Designing a minibinder against Mycoplasma genitalium MG141.1

The site on MG141.1, an uncharacterized protein from Mycoplasma genitalium, posed an awkward chemical problem. Arginines, lysines and histidines lay among a few hydrophobic side chains, and a binder that covers such polar groups must make up for the water it displaces.

The target sequence: MQLITRLCLLTRKHFVKRELLRLVKLDNQLEIDLNQNLKGRGYYLSVFGLKLDKKHLKAVVEKHLKVSCNDAKLTAMITALQQLAQDEKK

The starting minibinder, 90 residues long: GPSIVEKYTIEGDPNADGKLDLTLLNADGEEVPKPLDISIDLSKSPEKVADLMLKAARKELPNGEIEVTEPLQYDPEEGDAVLFFEYVVQ

Backbone model:
Amino acid sequence: MQLITRLCLLTRKHFVKRELLRLVKLDNQLEIDLNQNLKGRGYYLSVFGLKLDKKHLKAVVEKHLKVSCNDAKLTAMITALQQLAQDEKK
Amino acid sequence: GPSIVEKYTIEGDPNADGKLDLTLLNADGEEVPKPLDISIDLSKSPEKVADLMLKAARKELPNGEIEVTEPLQYDPEEGDAVLFFEYVVQ
Repeated sequence: MQLITRLCLLTRKHFVKRELLRLVKLDNQLEIDLNQNLKGRGYYLSVFGLKLDKKHLKAVVEKHLKVSCNDAKLTAMITALQQLAQDEKK
Repeated sequence: GPSIVEKYTIEGDPNADGKLDLTLLNADGEEVPKPLDISIDLSKSPEKVADLMLKAARKELPNGEIEVTEPLQYDPEEGDAVLFFEYVVQ
């Protein structure tokens, strides 16, 4: 199995793709791709080693995806990121 | 004079037609302004995929030398690819 990594937009470090939250832009809207199976350009996030900052997350996401990220989407992203951090344990 | 070395990544994501679309990213995760206008057929060999990715990058970065720094990461079943290189400008 080939190891695939992606650039994390928050940390600017490369991580194994499975350890990252994937976002995709569909119809000019941000979609959270929990199963990593949506077609399109992926945007990847991890909070490894960072204190999660909602304002910073919103700014980074809107800058790179060039779409507005409403509060509901932002909260869903934070929840998913926190779950990923807990599931990795090590 | 001294050379300038910049780090880049080409990320390949699967499109709706089952081909690999390429994104050229600088170290900050910003897309190079001109999109890579190449979709790569996933039936091609890893060597050919890497050659096509590098050809696309050289077209966008013509004023220096590209030095691949790690082997191609490629999963044709999932439609994932990553190529790392340094761009050296004198």

All structures and binding effects here came from a predictive model, not from experiments. Each mutant was made from the working design, the best one up to that point, and compared with it.

T23W replaced a threonine on the binder's second strand that rested against the target's Arg41. The mutant was predicted to bind more weakly. Tryptophan kept that contact, while the binder's Asp13 lost a hydrogen bond to the target's Tyr44. New salt bridges also formed, so the contacts offered no clear explanation.

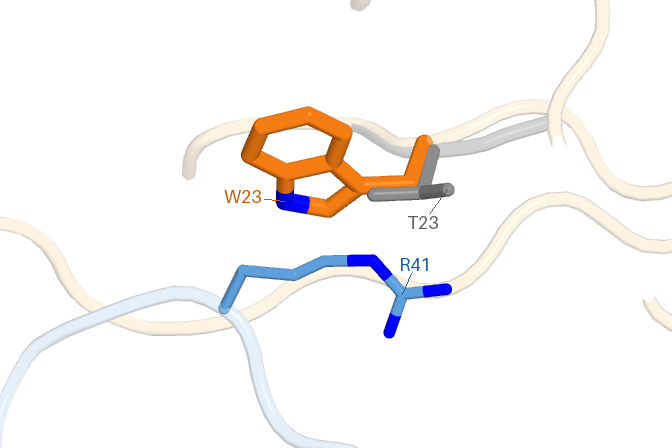
T23W beside the target's Arg41, with the old side chain gray, the new one orange and the target blue. Each close-up shows one of several predicted models, with close polar atoms joined by dashes; only those that persist from model to model count as bonds in the text.

P14R/E60A changed a first-strand proline that touched the target's Lys39 and made a backbone hydrogen bond with its Gly40, along with a helix glutamate lacking steady target contact. Predicted affinity was higher, and both mutations were carried forward. Arg14 kept the proline's contacts and Ala60 gained none, leaving open which mutation helped and why.

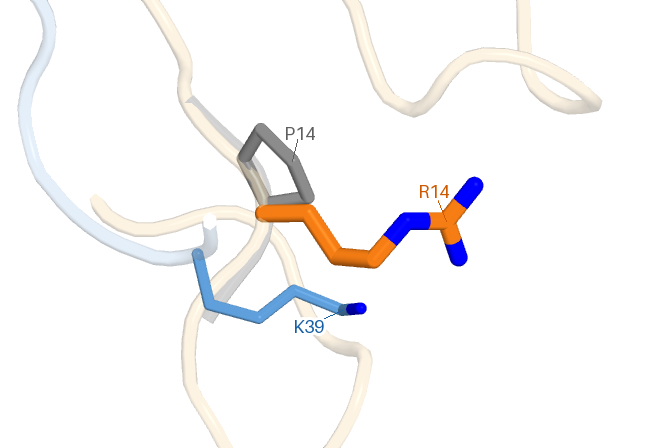
P14R beside the target's Lys39.

G29D added a side chain where a third-strand glycine had only grazed the target's Leu7, Leu9 and His64. It scored below the working design. Asp29 met the target's Leu7 and formed a salt bridge with its Arg12, but the binder's Thr9, Glu11 and Asp13 lost hydrogen bonds. Accommodating it may have unsettled the first strand.

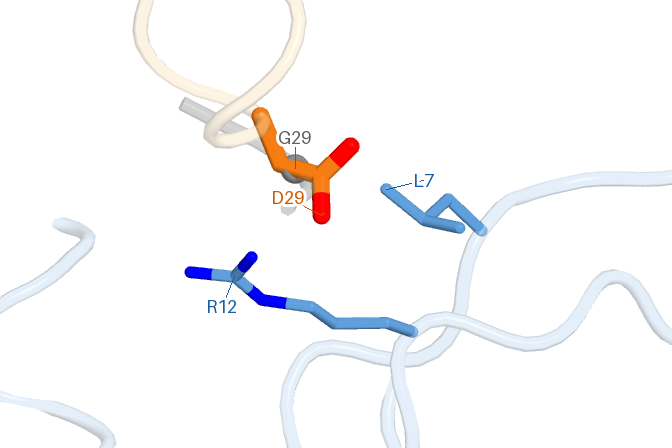
G29D with the target's Leu7 and Arg12.

T23Y put tyrosine in place of the threonine lying against the target's Arg41. Predicted affinity was essentially unchanged, and threonine stayed. The ring lay against the same arginine, apparently offering no net advantage.

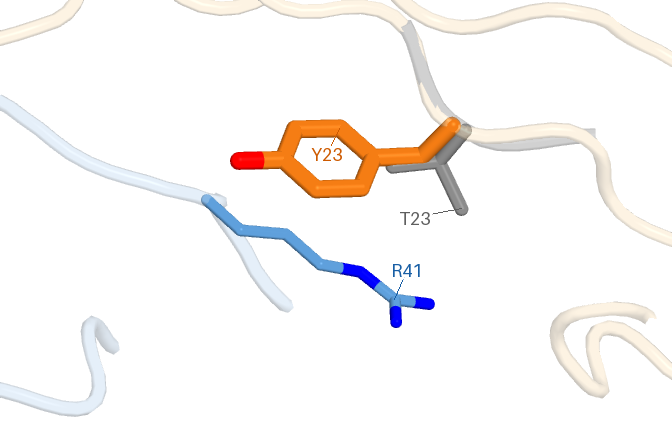
T23Y beside the target's Arg41.

R14W exchanged the newly acquired arginine, which contacted the target's Lys39 and Gly40. The mutant probably underperformed in silico. Tryptophan preserved both the packing and the backbone hydrogen bond, so the contacts did not account for the likely decline.

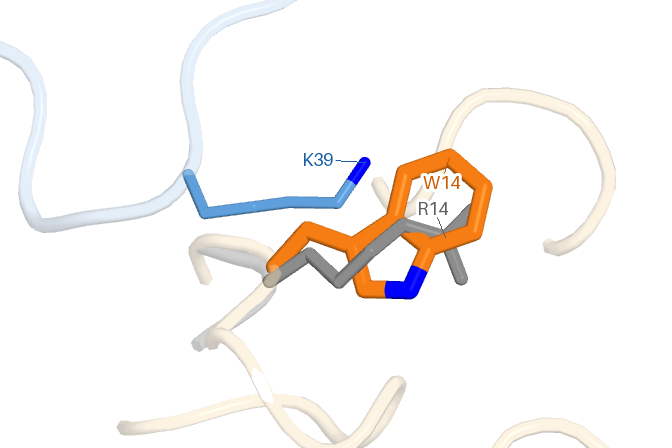
R14W beside the target's Lys39.

T23E placed a negative charge where the threonine touched the target's Arg41. It scored about level with the working design and was not kept. Glu23 formed a salt bridge with that arginine, but the attraction may only have repaid the cost of pulling both charges away from water.

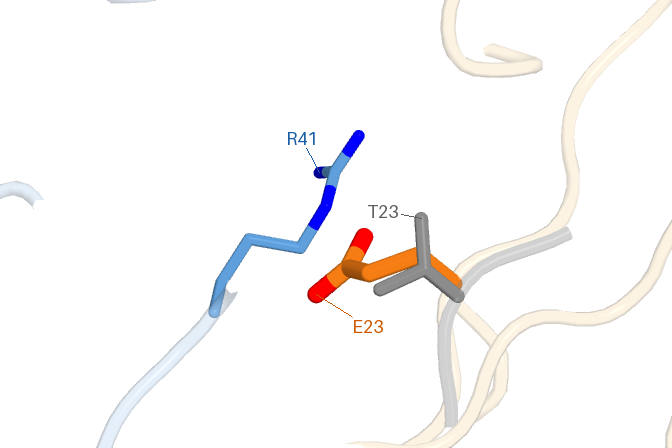
T23E beside the target's Arg41.

L22A shortened a second-strand leucine that had no lasting contact with the target. This mutant was predicted to bind more tightly and became the working design. Alanine made no steady contact either, so any benefit was presumably indirect, perhaps through the binder's own packing.

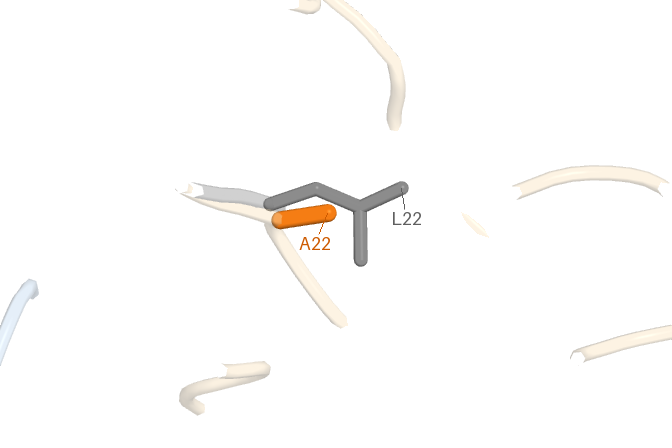
L22A, with no target residue near enough to draw.

A27F enlarged a loop alanine that lightly brushed the target's Leu7 and Arg12. Predicted affinity was lower. The ring settled against the target's Leu7 and His14, while the binder's neighboring Asp28 lost its hold on the target's Arg12. The added hydrophobic contact apparently did not compensate for disturbing the loop.

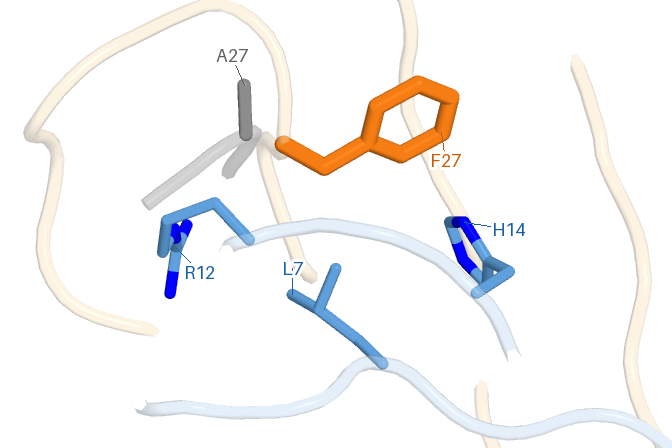
A27F with the target's Leu7, Arg12 and His14.

D13T replaced a first-strand aspartate that formed salt bridges with the target's Arg6 and Arg22, lay against its Gly40 and Arg41, and hydrogen-bonded to its Tyr44 and Gly42 backbone. The mutant underperformed in silico. Threonine made only glancing contacts, probably because a neutral hydroxyl cannot stand in for a carboxylate shared between arginines.

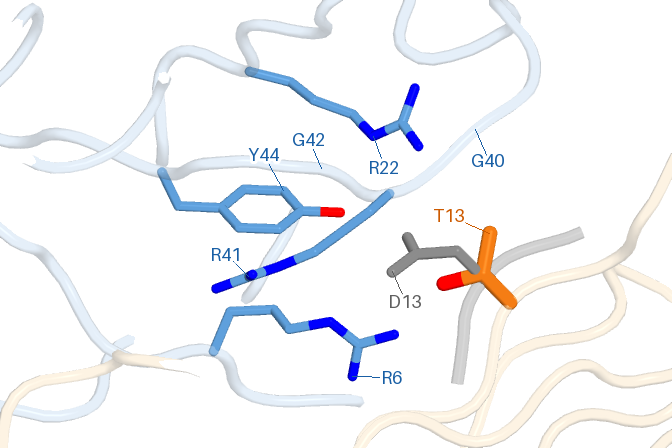
D13T with the target's Arg6, Arg22, Gly40, Arg41, Gly42 and Tyr44.

D28S/D80E altered a loop aspartate paired with the target's Arg12 and a seventh-strand aspartate that touched the target's Ile4 and bridged its Arg6 and Lys17. Predicted binding hardly changed, and neither mutation was kept. Ser28 still touched the arginine without a salt bridge, while Glu80 preserved the aspartate's charge pairings. The charge at binder position 28 therefore looked dispensable, unless the glutamate was masking its loss.

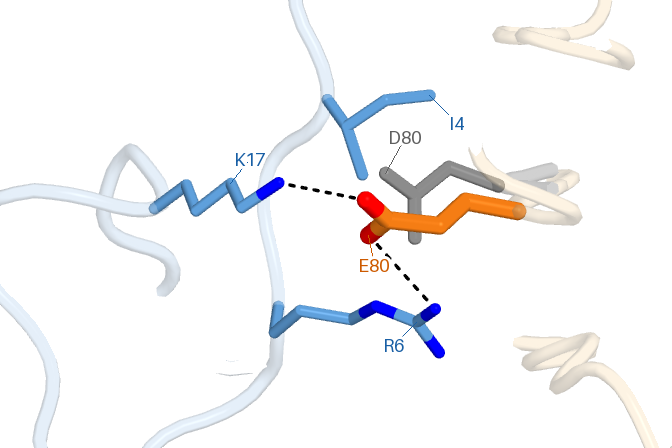
D80E with the target's Ile4, Arg6 and Lys17.

V82D put an acid in place of a seventh-strand valine lying against the target's Arg6. It was predicted to bind more weakly. Asp82 paired with that arginine and touched the target's Ile4, but the binder shifted, and its Thr9, Glu11 and Gly12 lost hydrogen bonds. Valine's nonpolar contact probably suited the original alignment better than another charge did.

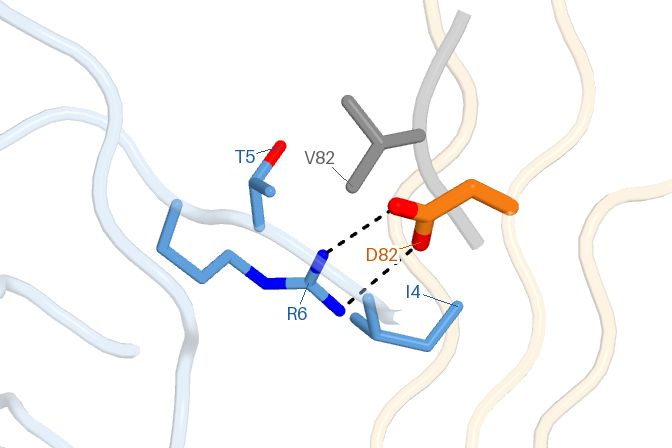
V82D with the target's Ile4, Thr5 and Arg6.

A16Y enlarged a loop alanine that scarcely reached the target's Lys39. The mutant scored about the same as the working design and was set aside. Tyrosine made fuller contact with the lysine, but leaning on such a flexible side chain may have been worth little.

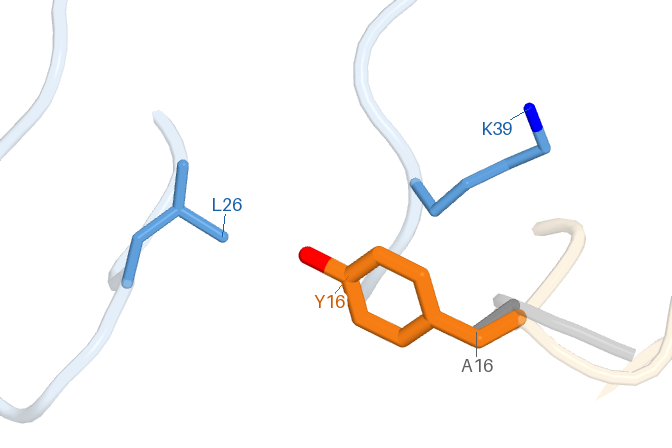
A16Y with the target's Leu26 and Lys39.

D80E, now alone, lengthened the acid that contacted the target's Ile4, Arg6 and Lys17. Predicted affinity held steady, and aspartate stayed. Glutamate kept the same partners, suggesting that either length served and that it had not hidden any substantial cost of D28S.

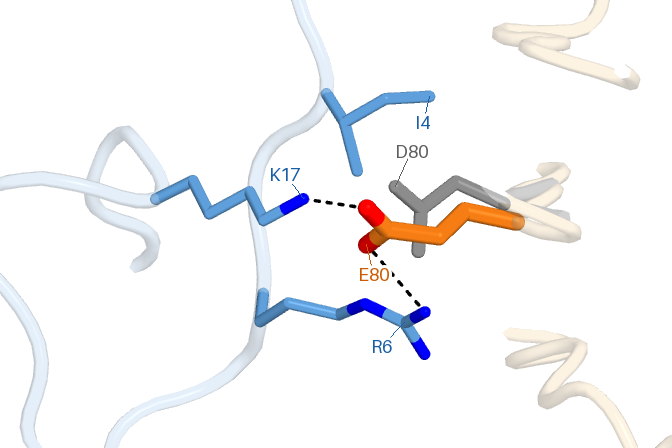
D80E beside the target's Ile4, Arg6 and Lys17.

E31W replaced a third-strand glutamate that formed a salt bridge with the target's Arg41. It scored below the working design. Tryptophan lay instead against the target's Leu7, Leu9, Arg12 and His64. The original bridge disappeared, as did those from the binder's Asp28 and Glu30 to the target's Arg12 and Lys63. Together, these losses probably outweighed the new packing.

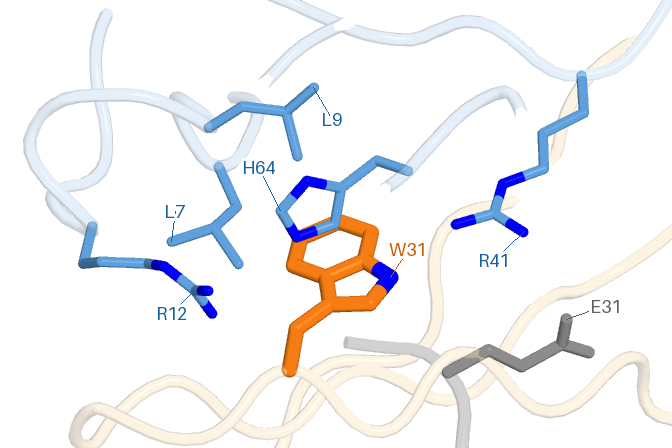
E31W with the target's Leu7, Leu9, Arg12, Arg41 and His64, the old binder overlaid on the new pose.

D28S/D80L removed both the acid facing the target's Arg12 and the acid bridging its Arg6 and Lys17. Predicted affinity was far lower. Ser28 still touched its arginine and Leu80 met the target's Ile4 and Lys17, but neither could form salt bridges, and the binder's Glu11 and Asp13 also lost polar contacts. Since D28S/D80E had been tolerated, the comparison pointed to binder position 80, and most likely to its lost charge.

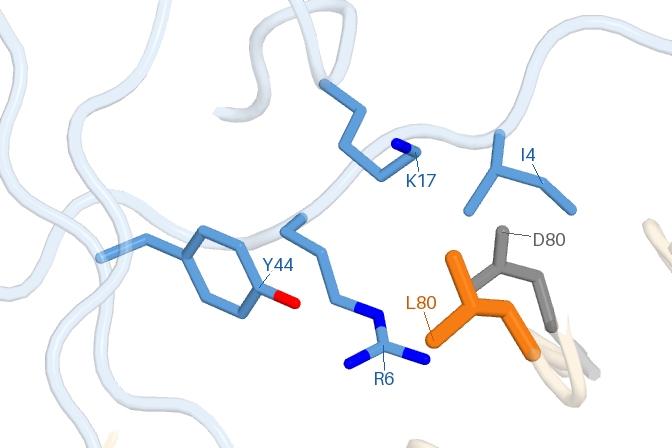
D80L with the target's Ile4, Arg6, Lys17 and Tyr44.

F84I exchanged a seventh-strand phenylalanine resting on the target's His14. The mutant slightly outperformed the working design in silico and replaced it. Isoleucine kept the histidine contact, and the binder's Leu25 now met the target's Leu7, although its Asp13 lost the hydrogen bond to the target's Tyr44. The smaller side chain may have let the surfaces settle a little better.

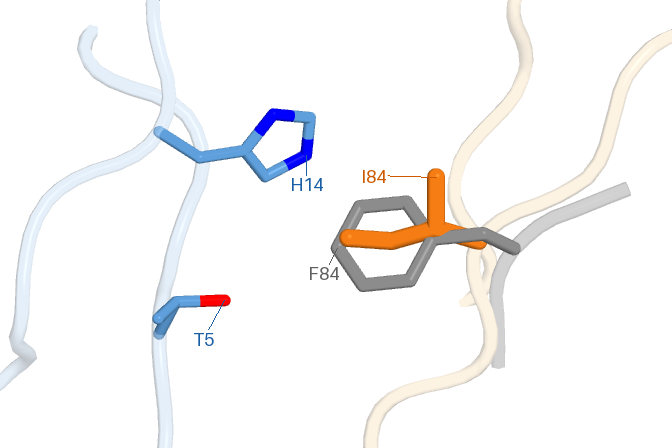
F84I with the target's Thr5 and His14.

N15Y changed a first-strand asparagine that skimmed the target's Lys39 and Gly40. Predicted binding was about equal, and the mutation was not retained. Tyrosine itself only brushed the lysine, and gains and losses elsewhere seemed to cancel.

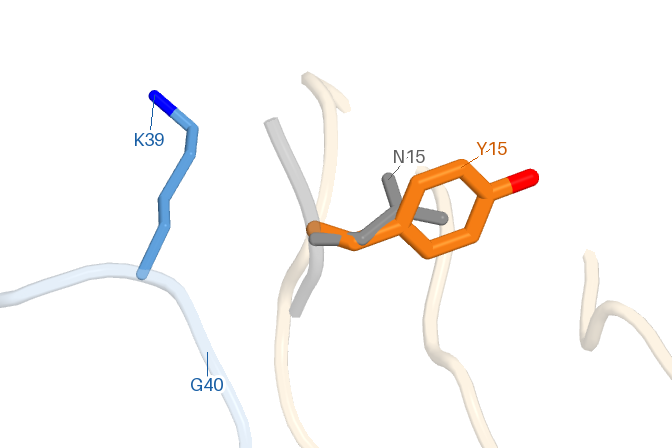
N15Y with the target's Lys39 and Gly40.

N15W/Q73H changed that same asparagine and a sixth-strand glutamine that touched the target's Ile4 and hydrogen-bonded to the backbone and side chain of its Thr5. The mutant scored far below the working design. It could not be placed reliably on the target, so no new contacts could be read. Losing the glutamine's hydrogen bonds was a plausible cause, but neither mutation was tried alone.

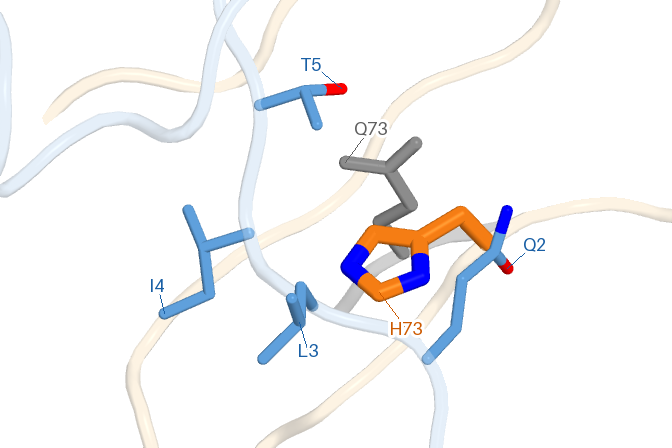
Q73H with the target's Gln2, Leu3, Ile4 and Thr5.

The best design overall carried P14R/L22A/E60A/F84I. It was predicted to bind far more tightly than the starting minibinder, with a confidently modelled interface.

Its sequence: GPSIVEKYTIEGDRNADGKLDATLLNADGEEVPKPLDISIDLSKSPEKVADLMLKAARKALPNGEIEVTEPLQYDPEEGDAVLIFEYVVQ

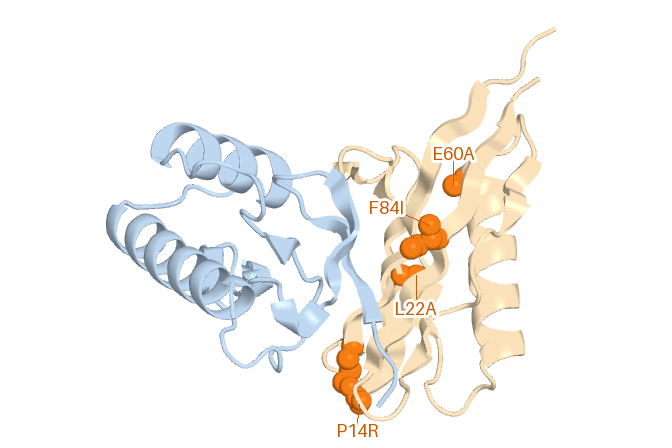
The final complex, with the target pale blue, the binder pale orange and side chains that differ from the start as orange spheres.

The predictions favored a binder that met this target's positive charges with well-placed acids. The clearest cases were Asp13, facing the target's Arg6 and Arg22, and aspartate or glutamate at binder position 80, facing the target's Arg6 and Lys17. Glu31 opposite the target's Arg41 also seemed worth keeping, whereas charge at binder positions 23 and 28 appeared optional. Hydrogen bonds from the binder's first strand supported this arrangement, as probably did those from its Gln73 to the target's Thr5.

They also favored modest nonpolar side chains, with the binder's Val82 against the target's Arg6 and its Ile84 against the target's His14, along with Ala22 and the Arg14 and Ala60 pair in the binder. The changes to avoid were removing the key acids, adding aspartate at binder positions 29 or 82, and introducing large aromatic rings, which never raised predicted affinity and often lowered it.